# Tuning a helical minibinder against a DUF444 family protein

The target was a DUF444 family protein from Alphaproteobacteria, possibly just one domain of it, and the binder was a 74-residue minibinder.

Target sequence: MDIRFNRFEPQPLPNASAVMFCLMDVSASMGEREKDLAKRFFVLLHLFLKRRYERIDIVFIRHTDEAGEVDENTFFYSKQSGGTVVSTALEEMLRVIRERYPAHEWNIYAAQASDGENISGDSERCASLLHDELMGLCQYYAYVEIIDERETEIFGTTDNGTSLWRAYRTVDGEWPNFQMTRIAKPADIYPVFRKLFGKQPEMQLRK

Starting binder: MKEELDRLKDEFYEVEEKFEERYEERKAKGGEDIDDDEELMELMRKLDRIFMAYSDLFFEYLRRRRRRRDDDDD

The site centered on a target helix carrying the hydrophobic Val43, Leu44 and Leu47, flanked by Lys39, Arg40 and Arg51. Target Phe76 and Tyr77 lay to one side, and a stretch from Pro186 to Arg194 to the other. The binder covered this surface with two helices.

All structures and binding outcomes here were computed, and none was measured. Each design was made from, and compared with, the best one so far, called the parent.

## Design 1: Lys9Met

Binder Lys9, in helix 1, rested against target Leu47. The predicted effect of Lys9Met on target engagement was negligible, so the starting design stayed the parent. Methionine kept the same contact, probably because its flexible chain offered leucine much the same surface as the aliphatic part of lysine.

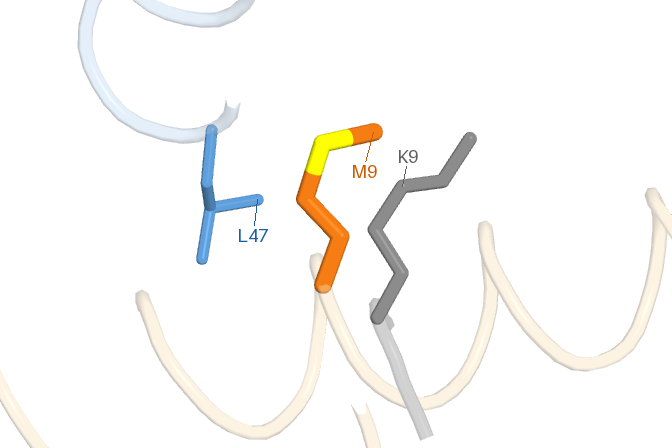
Lys9Met beside target Leu47, with the old side chain in gray, the new one in orange and the target's residues in blue. Only one of the repeated predictions is pictured each time, with dashes for its possible hydrogen bonds; the text goes by what most predictions agree on, which may be fewer bonds.

## Design 2: Phe58Ile

Binder Phe58, in helix 2, packed against target Val43 and Phe76. With Phe58Ile in place, predicted binding fell, and the mutation was dropped. Isoleucine made no consistent contact with the target. It is hydrophobic too, but its short, β-branched side chain apparently lacked the reach of the ring.

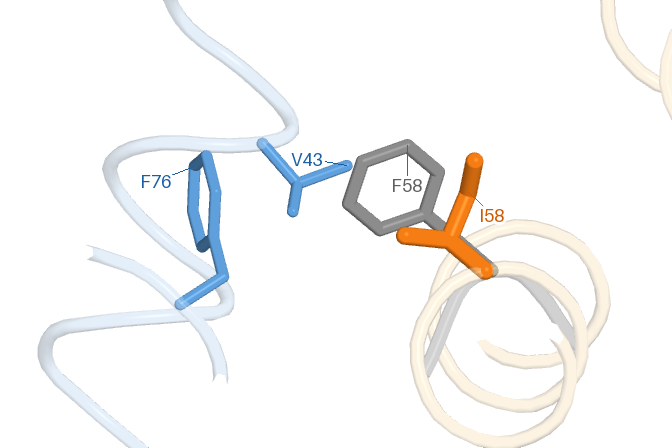
Phe58Ile with target Val43 and Phe76.

## Design 3: Asp48His

Binder Asp48, in helix 2, only grazed target Pro186 and Ala187. Asp48His was a predicted gain for binding, and this design became the parent. Histidine packed against both residues. A larger, mostly neutral ring plausibly suited this nonpolar patch better than a short carboxylate, which is costly to strip of water.

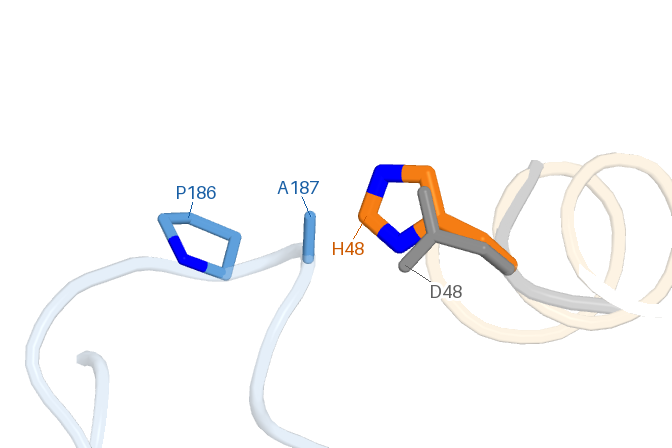
Asp48His with target Pro186 and Ala187.

## Design 4: Phe58Leu + Phe59Arg

Binder Phe58 lay against target Val43 and Phe76. Its neighbor Phe59 packed on target Lys39, Arg40 and Val43, and its backbone hydrogen-bonded to Tyr77. The double mutant was expected to bind far more weakly than the parent and was discarded.

Leu58 reached only Val43. Arg59 formed a salt bridge with target Asp36 and leaned on Tyr77, but also brought its positive charge close to Arg40. Three other binder residues lost contacts: Tyr23 with target Arg194, Phe51 with Ile189, and Leu62 with Phe76. Lost aromatic packing and charge repulsion probably outweighed the salt bridge, though the blame could not be split between the mutations.

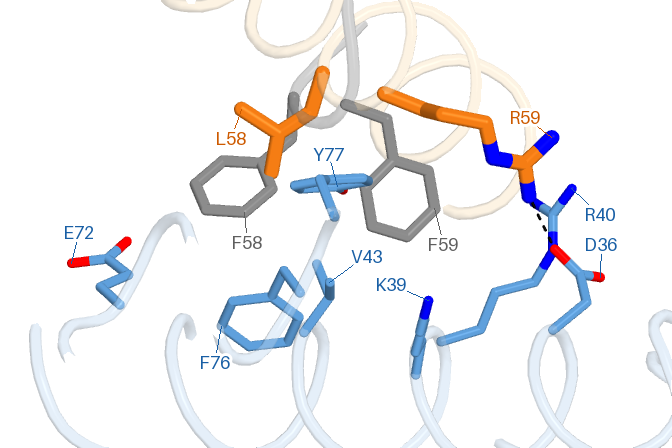
Phe58Leu + Phe59Arg with target Asp36, Lys39, Arg40, Val43, Phe76 and Tyr77.

## Design 5: Met44Leu + Ser55Glu

In helix 2, binder Met44 packed on target Tyr190 and Pro191, while Ser55 hydrogen-bonded to target Arg40. Benchmarked against the parent, this variant ranked far lower for predicted binding and was rejected.

The complex could not be modelled reliably, so there were no new contacts to interpret. Glutamate near an arginine looks attractive, but it may have been too large for the space serine occupied. Leucine may also have fitted poorly, and neither mutation was tried alone.

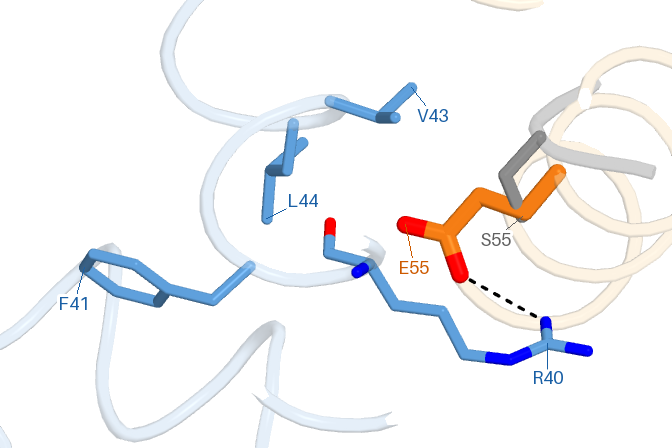
Ser55Glu with target Arg40, Phe41, Val43 and Leu44.

## Design 6: Glu24Asp

Binder Glu24, in helix 1, had no lasting contact with the target. The computed effect of Glu24Asp on engagement was minimal, and the parent stood. Aspartate made no steady contact either, as might be expected from shortening an acid that was already out of reach. A distant hydrogen bond between binder Arg66 and target Asn73 disappeared without evident cost.

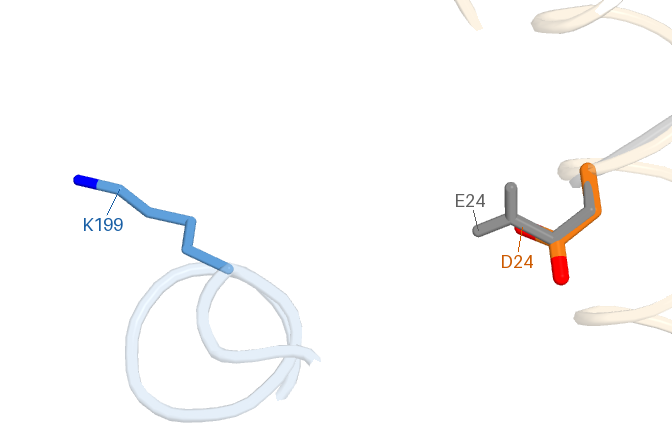
Glu24Asp with target Lys199.

## Design 7: Met44Ile + Leu47Phe

Binder Met44 touched target Tyr190 and Pro191, and binder Leu47, a turn along helix 2, also packed on Tyr190. With both mutations in place, modelled binding dropped, so neither was kept.

Both new side chains still met Tyr190, but Ile44 missed Pro191, and binder Phe12 lost its own contact with Tyr190. Isoleucine may have been too short, or the added ring may have crowded the cluster around the tyrosine.

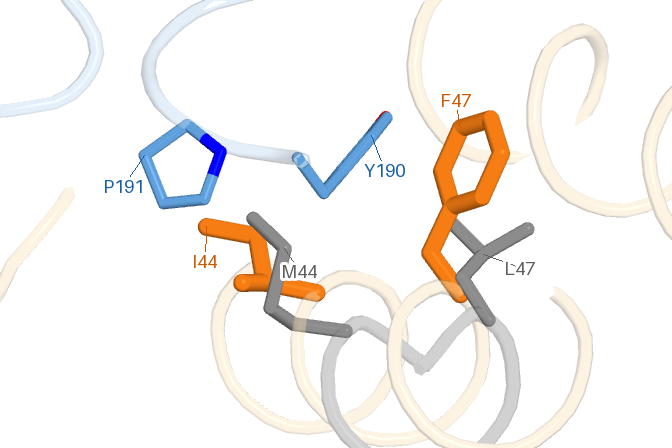
Met44Ile + Leu47Phe with target Tyr190 and Pro191.

## Design 8: Tyr13Phe + Arg63Lys

Binder Tyr13, in helix 1, packed on target Leu47 and Arg51 and hydrogen-bonded to the Leu47 backbone. Binder Arg63, in helix 2, lay against target Tyr77. The pair was a computed gain for binding and joined His48 in the new parent.

Phe13 gave up the hydrogen bond but kept both packing partners and added target Phe48, which binder Phe12 and Glu16 now touched as well. Lys63 stayed on Tyr77, while binder Phe51 lost target Ile189. Removing the hydroxyl may have let helix 1 settle onto Phe48, although Tyr13Phe was not tested by itself.

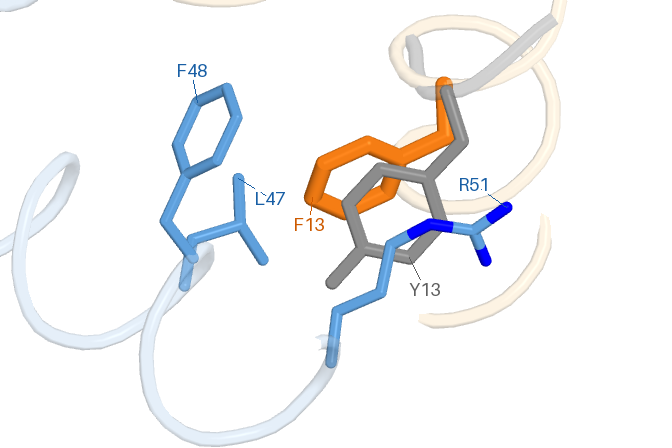
Tyr13Phe with target Leu47, Phe48 and Arg51.

## Design 9: Glu24Ala

Binder Glu24 still had no regular partner on the target. The Glu24Ala variant was expected to bind on par with the parent and was not adopted. Alanine also stayed clear of the target, suggesting that neither length nor charge mattered much here.

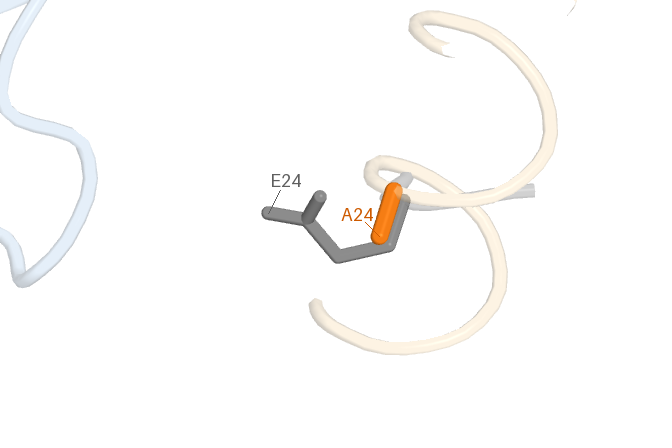
Glu24Ala, with no target residue near enough to be drawn.

## Design 10: Lys63Pro

Binder Lys63 packed against target Tyr77. Set against the parent, Lys63Pro ranked about equally for predicted binding, and lysine was retained. Proline lost Tyr77 and only brushed target Asn73, so the Tyr77 contact apparently contributed little. Proline usually disrupts helices, and may have been tolerated because it fell beyond most of the interface residues.

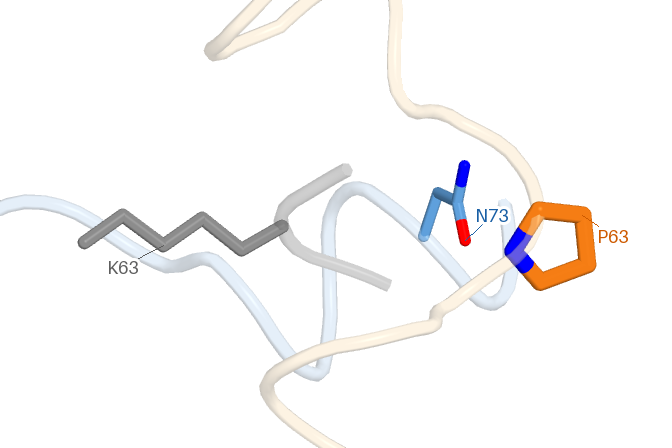
Lys63Pro with target Asn73, the old binder overlaid on the new pose.

## Design 11: Phe58Tyr

Binder Phe58 again bridged target Val43 and Phe76. Predicted target engagement with Phe58Tyr was comparable to the parent's, and the parent was kept. Tyrosine preserved both contacts and added a hydrogen bond to target Glu72. Read alongside Phe58Ile, this suggested that the ring was what counted, while the new bond perhaps only replaced bonds to water.

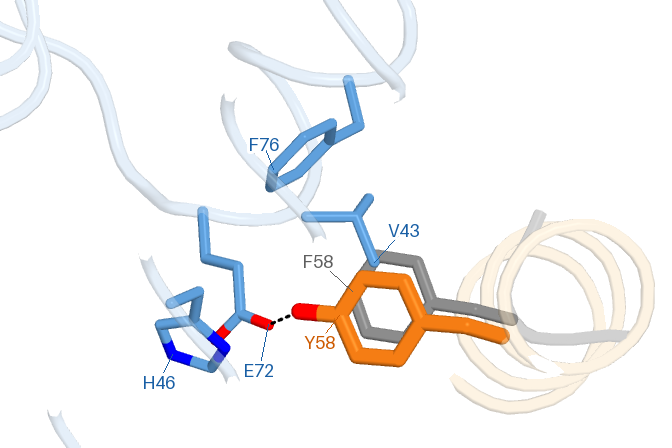
Phe58Tyr with target Val43, His46, Glu72 and Phe76.

## Design 12: Asp56Thr

Binder Asp56, in helix 2, formed a salt bridge with target Arg40. With Asp56Thr in place, predicted binding stayed level, and the parent was unchanged. Threonine hydrogen-bonded to Arg40, as did the backbone of binder Met52, and binder Ser55 picked up target Val43. Neutral polar contacts seemed able to stand in for the charge pair.

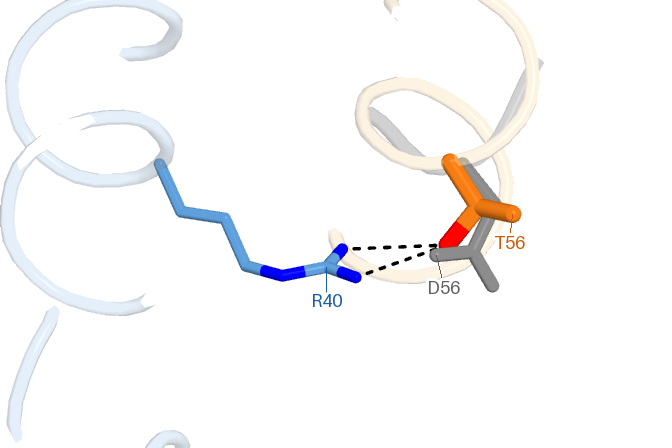
Asp56Thr with target Arg40.

## Design 13: Glu16His + Glu17Phe

In helix 1, binder Glu16 packed on target Phe48 and formed a salt bridge with Arg52, while Glu17 had no stable contact in this parent. The pair was binding-neutral in the prediction and was not carried forward.

His16 kept Phe48 and traded the salt bridge for a hydrogen bond to target Tyr190. Phe17 packed on target Arg51, Leu205, Arg206 and Lys207. Binder Phe13 also reached Leu205, and Phe51 regained Ile189. The new packing may have offset the lost salt bridge, or counted for little because much of it involved the target's possibly mobile chain end.

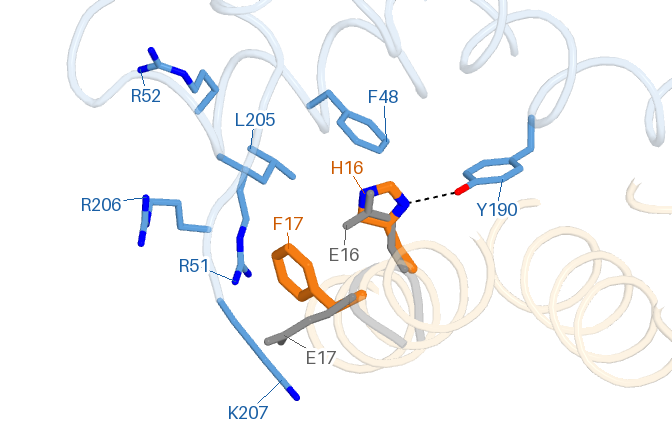
Glu16His + Glu17Phe with target Phe48, Arg51, Arg52, Tyr190 and Leu205 through Lys207.

## Design 14: Arg66Gln

Binder Arg66, late in helix 2, hydrogen-bonded to target Asn73 and packed on Tyr77. The Arg66Gln variant was predicted to bind about as well as the parent, which stayed in place. Glutamine kept only Tyr77, but binder Arg65 now bonded to Asn73 and formed a salt bridge with target Glu72. The neighboring arginine may have compensated.

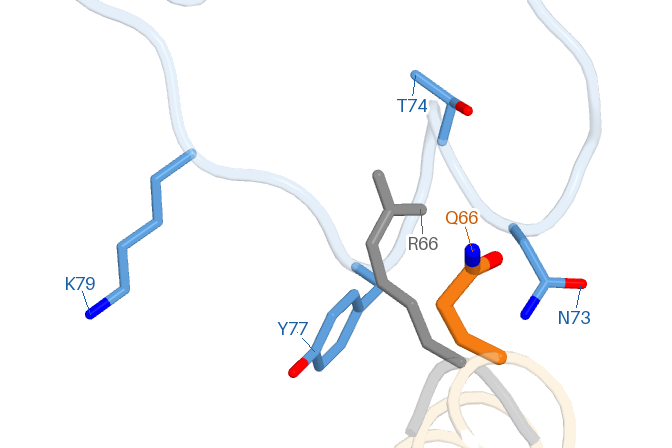
Arg66Gln with target Asn73, Thr74, Tyr77 and Lys79.

## Design 15: Tyr23His + Phe58Tyr

Binder Tyr23, in helix 1, lay against target Arg194, and Phe58 against Val43 and Phe76. Compared with the parent, this variant ranked about level for modelled binding and was not kept. His23 swapped packing for a hydrogen bond to Arg194, while Tyr58 again held both partners and bonded to Glu72. Since Phe58Tyr alone had been neutral, Tyr23His was probably near neutral too.

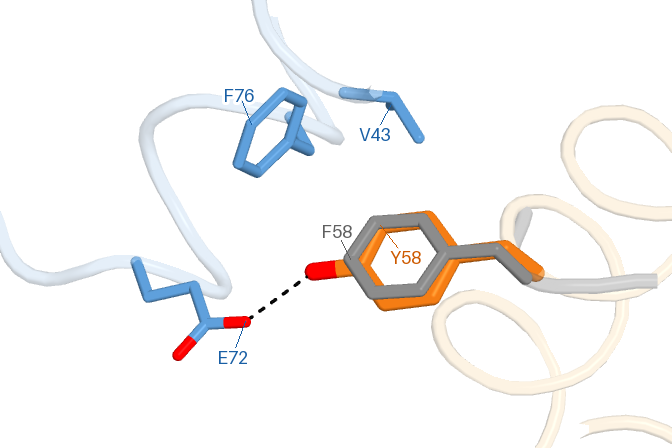
Phe58Tyr with target Val43, Glu72 and Phe76.

## Design 16: Lys63Asp

Binder Lys63 rested on target Tyr77. Lys63Asp left predicted engagement essentially unchanged and was not adopted. Aspartate still touched Tyr77 despite the reversed charge. Together with the proline result, this suggested a permissive position, making Tyr13Phe the likelier, though unproven, source of the gain in design 8.

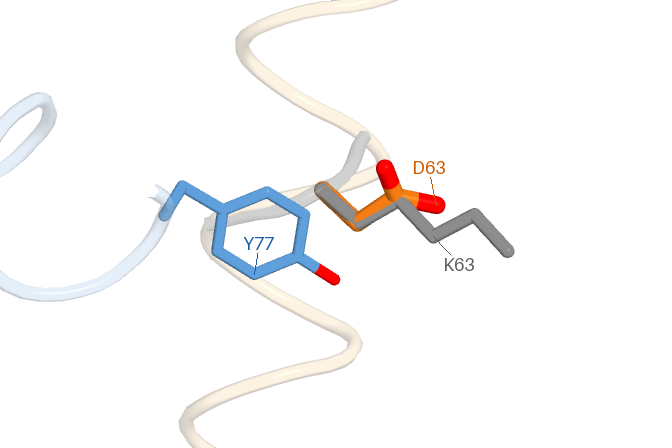
Lys63Asp with target Tyr77.

## The final design

The best overall was design 8, carrying Tyr13Phe + Asp48His + Arg63Lys. It was predicted to bind better than the starting design, with a confidently modelled interface.

Final binder: MKEELDRLKDEFFEVEEKFEERYEERKAKGGEDIDDDEELMELMRKLHRIFMAYSDLFFEYLKRRRRRRDDDDD

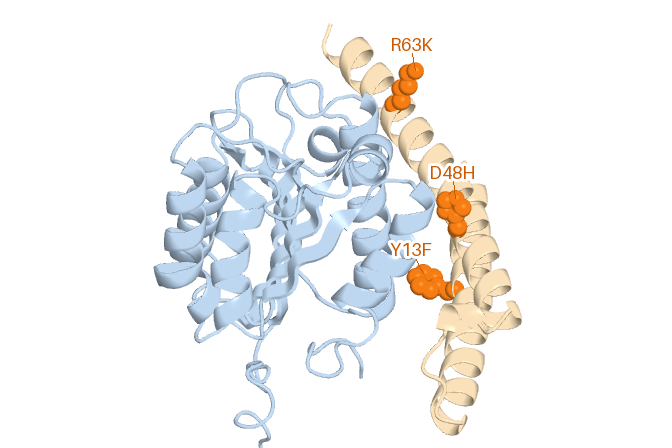
The final complex, with the target in pale blue, the binder in pale orange and the side chains that differ from the start as orange spheres.

## What this target wants from a binder

The predictions favored a broad aromatic face over target Val43, Leu44, Leu47 and Phe48, supplied by binder Phe12, Phe13, Phe51, Tyr54, Phe58 and Phe59, though Phe12, Phe51 and Tyr54 were never varied. Binder position 58 did best with phenylalanine or tyrosine spanning target Val43 and Phe76. At binder position 48, histidine was favored over aspartate against target Pro186 and Ala187. Phenylalanine at position 13 was probably preferable to tyrosine.

On evidence from paired mutations, the predictions also favored keeping binder Met44 and Leu47 around target Tyr190, and the small Ser55 and aromatic Phe59 beside target Arg40. Binder position 56 could meet that arginine with either aspartate or threonine, and positions 9, 24, 63 and 66 tolerated every substitution tried.

What the predictions disfavored was a branched aliphatic side chain at binder position 58 and, less certainly, replacing Met44, enlarging Leu47 or Ser55, or placing a positive charge at position 59. Overall they favored close nonpolar packing, which an extra hydrogen bond or salt bridge did not reliably improve on.